A lysine on a strand of the Trypanosoma EbsC protein places a positive charge amid the largely hydrophobic residues of the site considered here. EbsC is the target of a 75-residue minibinder, which lays its first helix across this site and adds contacts from its second. All structures are computed, and whether a substitution helps or harms binding is likewise a prediction, untested by experiment.

Target sequence: MDKVKRYLLNCGADYIVPQICEFSASCATSELAAQQLSCIPAMIAKSLSFTLAKKEGRDPIPIIILASGDTKVSNDKYRSKFGCRPVMIRREDVEDVVGFAPGGVCPFGVNENVRVYLDVSLRRFETVHVAAGAANSTAPMSIGELERFSGFVEWIDVCDGWSEQEASDGAAAPSSS

Starting binder: QSEPILFFIRLLMIEIFELEARLEEIEANPDRDAADRREIASLREELARLMALLMRYMRMYLAANSRESGKNHGQ

The predicted pose of the binder on its target:
């Protein structure tokens, strides 16, 4: 049993394991097909791995940020949140530091010292598709399932491109924790 | 047959996003060295290949669905 399936079983998310599969979909009309194609980028979650800057006397802290695929990390927002610029993890170190090889990073079963954050860009959708520990595989998860099973520290707002709908009145404040 | 084509499109997009996430991680670092620039070049080369393949599959998917829509498509 692979590491992701074991993690999900251990945290009571065993009903998700049968849903980890290669995509298979049917489409009845060309209009529906075009809609499916246009929606895919935003509904795929991507995992970005960074190291928080080393503080005196402490080891650097590896993090994962899960965000919508159609967004990009904003250096300004990231610095405001974490007090440092994003620091990449070298390609040869990713697997040892995070627990997953490049191209298969996901929050489920990361190494103990890795902090997981969820970007608010994901809240636009009831369900997102998250990498399931291997290239060519994803798992559908609701936002509630992400909150329960990702091991996340908190929701953060460090990406641009997700707020295409501007708040008209009274909705601009930072949302939940 | 549009269903197998859509399946490959989704797989390609997942892989594309994984490579784009890695590019984003590297490009967030302003102090990139020569090894970082080589990794960027390698990622961009692979992305170009995957994007070309994606565009080909997208055209196939839309064409297949036009033929299915124009017939008694059965569902």

Each mutant is made from the running best, initially the starting binder, and compared with it. Substitutions always refer to the binder.

## L62M+E68L

The modelled interaction gets weaker with L62M+E68L. In the second helix, L62 rests against target L37, while E68 has no consistent partner. The mutant cannot be placed reliably on the target, and neither substitution can be blamed individually.

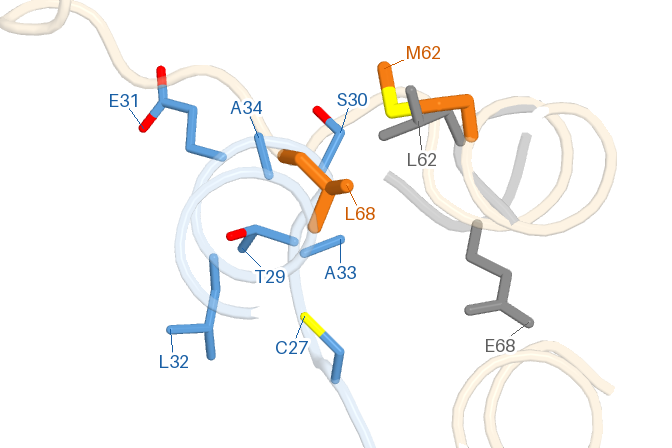
L62M+E68L is overlaid on the earlier pose near target S30, A33 and A34, with old side chains gray, new ones orange and target residues blue. These views use one predicted model apiece and draw its polar contacts as dashes; the description keeps to bonds found in a majority of the models.

## E15N

E15N is predicted to destabilize the complex greatly. E15, in the first helix, makes no lasting contact with the target, and the mutant has no dependable pose, so the contacts leave this loss unexplained.

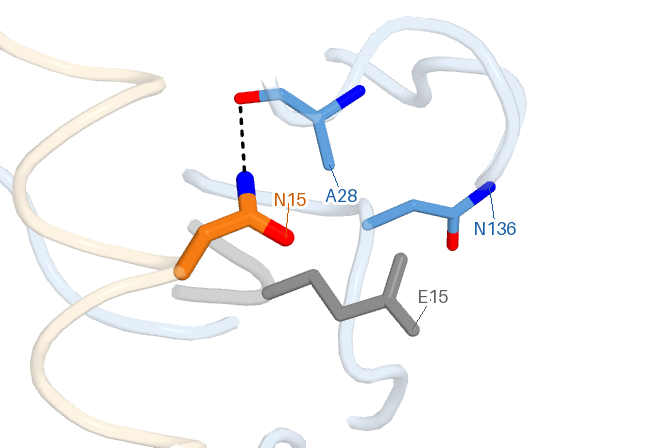
E15N is shown with target A28 and N136.

## A21L+R22H

With A21L+R22H, the modelled interaction gets much weaker. In the first helix, A21 fits against target K46 and L48, while R22 hydrogen-bonds to the backbone of target I89. The mutant's position is uncertain: leucine may crowd the site, or histidine may fail to reach that backbone.

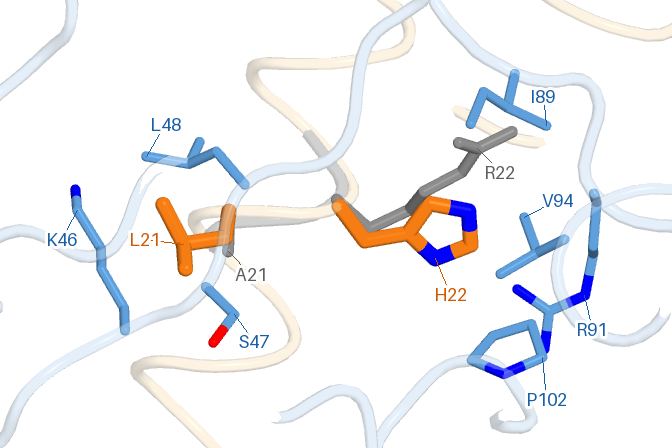
A21L+R22H is overlaid on the earlier pose beside target K46, L48, I89 and R91.

## E24G

A large predicted destabilization follows E24G. This first-helix glutamate forms a salt bridge with target K46, lies against L48 and K72, and hydrogen-bonds to the V73 backbone. No reliable pose emerges with glycine, which removes the side chain and may also loosen the helix.

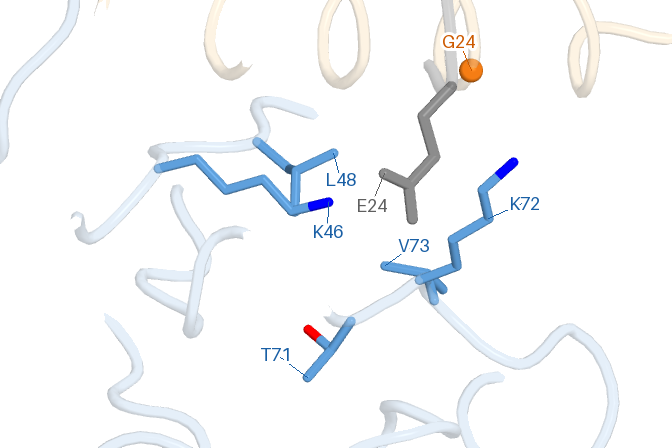
E24G is overlaid on the earlier pose with target K46, L48, K72 and V73.

## E24H

E24H also makes the modelled interaction much weaker, with no trustworthy placement. Histidine offers bulk and polarity but no negative charge, which suggests that this design depends on an acidic partner for target K46.

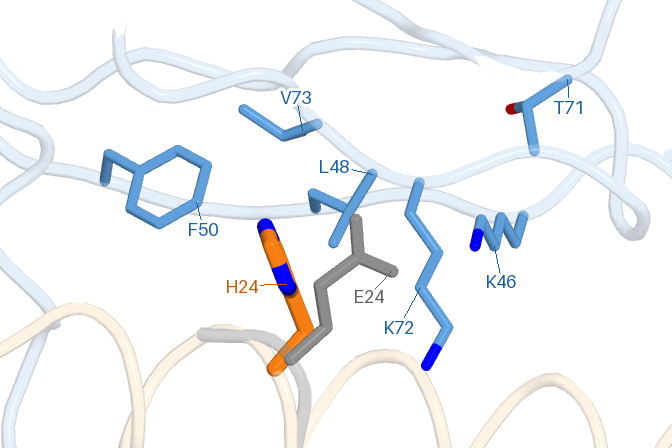
E24H is overlaid on the earlier pose near target K46, F50 and K72.

## L6A+Y61I

L6A+Y61I leaves predicted stability about the same. In the first helix, L6 grazes target Q36 and L37, and alanine grazes only Q36. In the second, Y61 lies against target A33 and L37 and hydrogen-bonds to Q36, whereas isoleucine merely brushes A33. The binder shifts and its L11 meets target S137, perhaps offsetting these losses. The starting binder remains the running best.

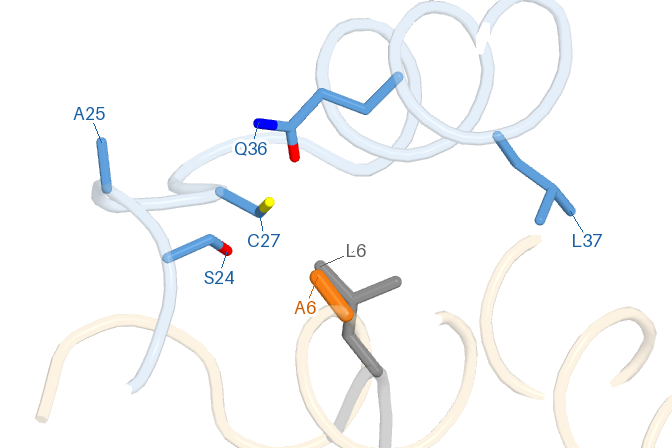
L6A is shown with target Q36 and L37.

## M13Y+I14M

M13Y+I14M is predicted to stabilize the complex and becomes the running best. At position 13 of the first helix, tyrosine keeps the contacts with target I40 and P41 but gives up I44. At position 14, isoleucine touches target F23 and T138, whereas methionine reaches I44, V130, A131 and T138. Binder F17 also gains contact with target K46. The longer, flexible methionine plausibly fits the strand surface better, although the two substitutions are not tested separately.

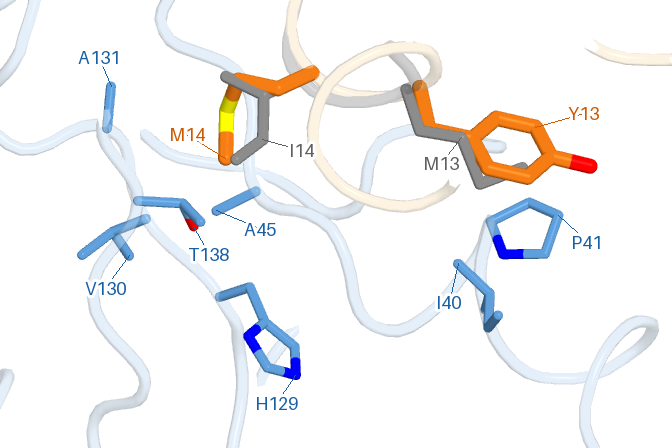
M13Y+I14M is shown near target I40, P41, V130, A131 and T138, with the old binder overlaid on the new pose.

## E25F

The modelled interaction gets stronger with E25F, which is carried forward. The first-helix glutamate lies along target L48, S49 and F50, hydrogen-bonding to S49. Phenylalanine instead settles among target F50, V73, P86 and M88, a nonpolar patch that probably suits a ring better than a charge.

The pose also shifts, which may contribute. Binder R10 gains a hydrogen bond to target H129, binder E18 exchanges packing against target G103 for a bond to its backbone, and binder R22 meets target M88. Binder I9 and A21 lose their packing against target L37 and L48, respectively.

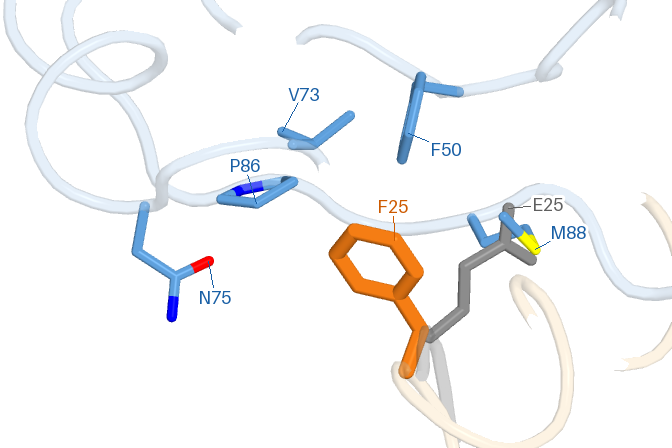
E25F is shown among target F50, V73, P86 and M88, with the old binder overlaid on the new pose.

## E18Q

E18Q has little effect on the modelled interaction and is not kept. Glutamine at this first-helix position loses contact with target P102 but preserves the hydrogen bond to the G103 backbone, so the charge appears dispensable.

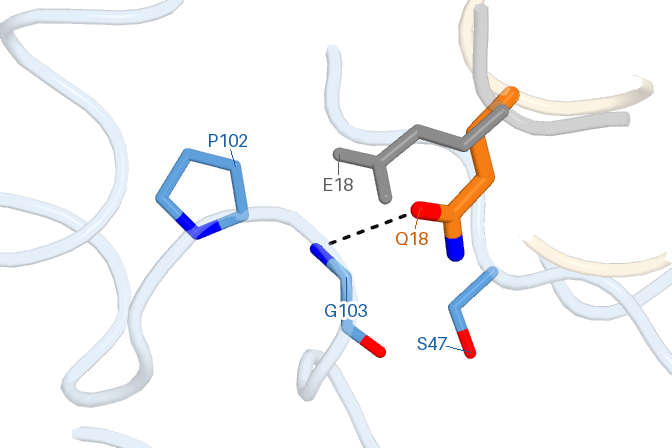
E18Q is shown beside target P102 and G103.

## E18F

E18F is predicted to destabilize the complex severely, and no convincing pose is found. Unlike glutamate or glutamine, phenylalanine has no side-chain group to hydrogen-bond with target G103, and its ring may be too bulky beside this loop.

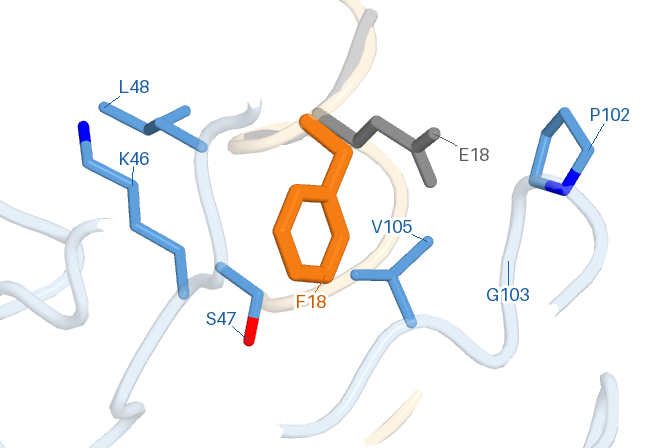
E18F is overlaid on the earlier pose near target S47, P102 and G103.

## A21D+R22Y

With A21D+R22Y, the modelled interaction gets stronger, and both substitutions join the running best. A21 only skims target L48 and M88, whereas aspartate sits against L48 and forms salt bridges with K46 and K72. R22 touches target M88 and the similarly charged R91. Tyrosine keeps both contacts, adds R90, and hydrogen-bonds to the backbone of R91 instead of I89.

Elsewhere, binder E18 and E24 gain salt bridges with target R91 and K72, respectively, and binder I26 meets target R90. Binder F17 parts from target K46, and binder F25 from target V73. Adding an acid and removing a base probably suits this positively charged surface, though the credit cannot be divided.

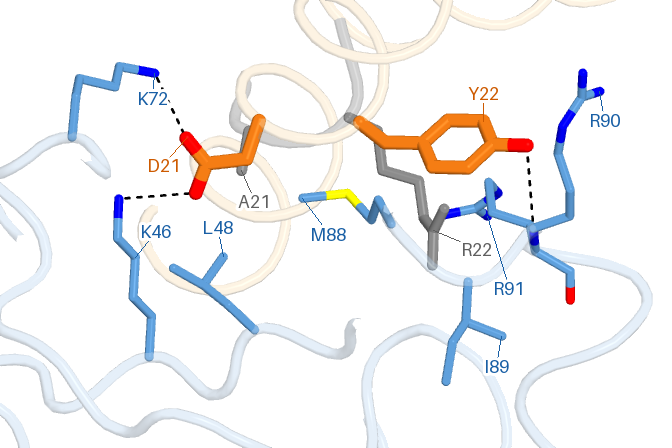
A21D+R22Y is shown with target K46, K72, M88, R90 and R91.

## E3A

Predicted stability is essentially unchanged by E3A, which is not retained. E3, early in the first helix, touches target F23, while alanine has no regular partner. That peripheral contact seems to contribute little.

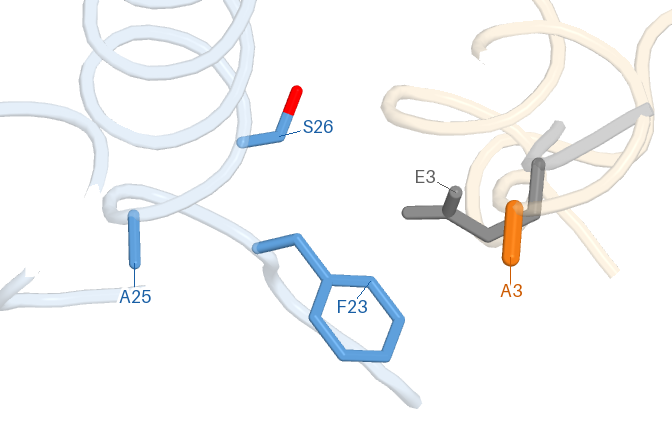
E3A is shown near target F23, A25 and S26.

## L62Y

L62Y neither strengthens nor weakens the modelled interaction appreciably, so leucine stays. Both side chains lie against target A33, A34 and L37, suggesting that this helical surface accepts a ring without rewarding it.

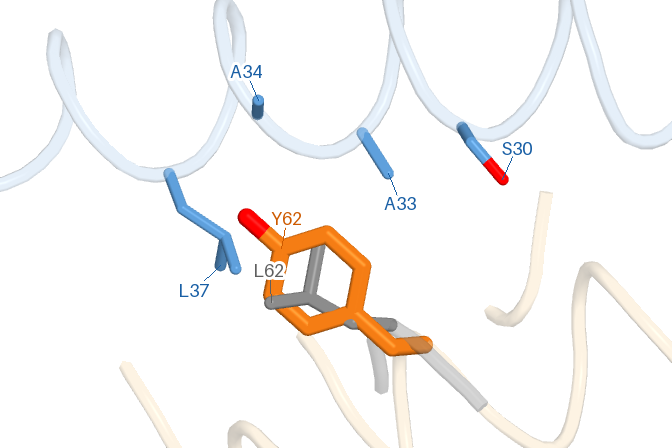
L62Y is shown against target A33, A34 and L37.

## E24Y+M58E

For E24Y+M58E, the predicted complex is about as stable as before, and the running best stands. Tyrosine forfeits the salt bridge to target K72 and only brushes N75, while position 58 in the second helix still touches target L37. Binder D21 and F25 gain packing against target K46 and V73, respectively. The contrast with E24G and E24H may arise because D21 now supplies an acid to both target lysines.

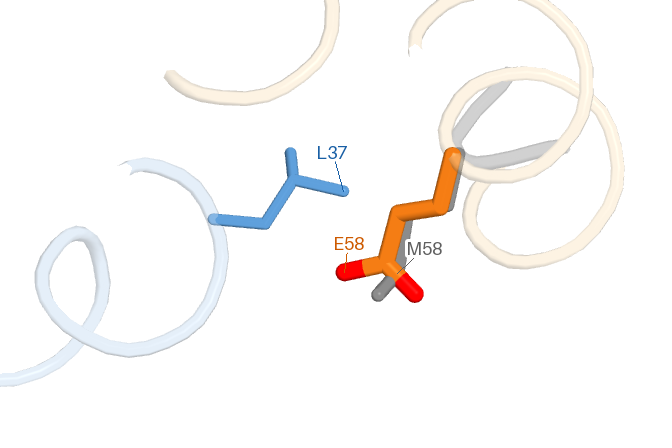
M58E is shown beside target L37.

## P4R+E18Q

The modelled interaction holds roughly steady with P4R+E18Q, and the pair is not adopted. Neither proline nor arginine at position 4 engages the target consistently. At position 18, a hydrogen bond to target R91 replaces the salt bridge, apparently an adequate exchange.

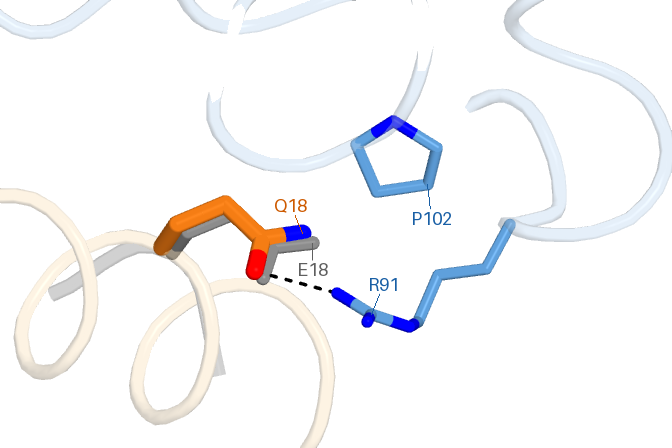
E18Q is shown with target R91 and P102.

## R10L+E18Q

R10L+E18Q makes little difference to predicted stability and is also set aside. In the first helix, leucine keeps the arginine's contact with target H129 and adds I44. Glutamine again trades the salt bridge with target R91 for a hydrogen bond, and also touches G103. The extra packing brings no evident net benefit.

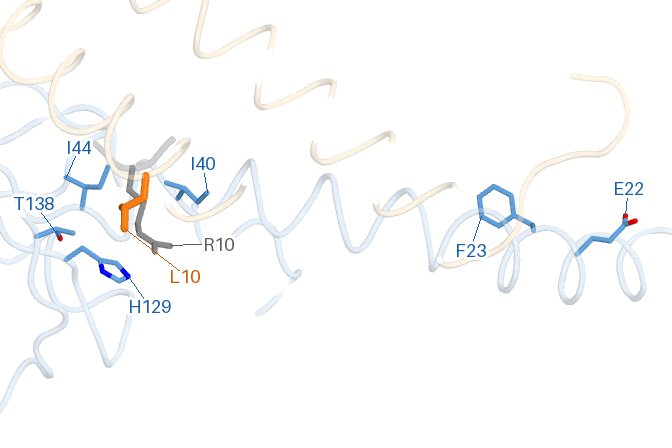
R10L is shown near target I40, I44 and H129.

## What the predictions favor

The best design overall carries M13Y+I14M+A21D+R22Y+E25F. Its interface is modelled with confidence, and its predicted interaction is much stronger than that of the starting binder.

Final binder: QSEPILFFIRLLYMEIFELEDYLEFIEANPDRDAADRREIASLREELARLMALLMRYMRMYLAANSRESGKNHGQ

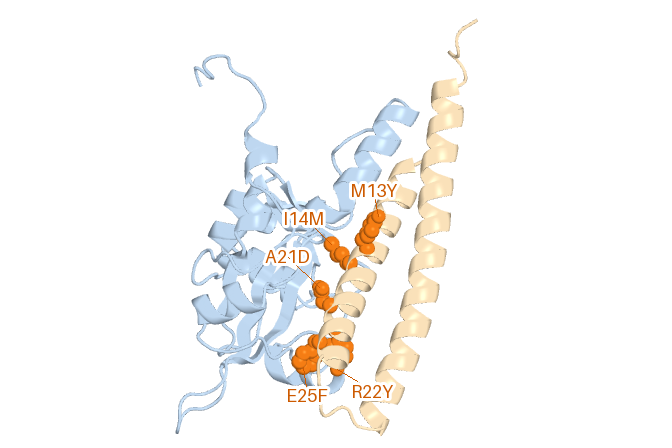
The final complex is shown with the target pale blue, the binder pale orange and side chains that differ from the start as orange spheres.

The predictions favor a first helix that combines hydrophobic packing with well-placed negative charge. Large side chains at binder Y13, M14 and F17 cover the target surface around I40, P41, I44 and V130. Aromatic Y22 and F25 on the binder meet the target loop from V87 to R91. The binder's acidic D21 pairs with target K46 and K72, with binder E24 also engaging K72. The second helix covers target A33 to L37 through positions 58, 61 and 62, and tolerates several substitutions without predicted gain.

Binder position 18 appears to need a polar side chain, with glutamate and glutamine serving about equally. The predictions argue against phenylalanine there, against E15N, and against the pairs A21L+R22H and L62M+E68L. They also suggest that the acid at binder position 24 should stay unless another, such as D21, is in place to partner target K46.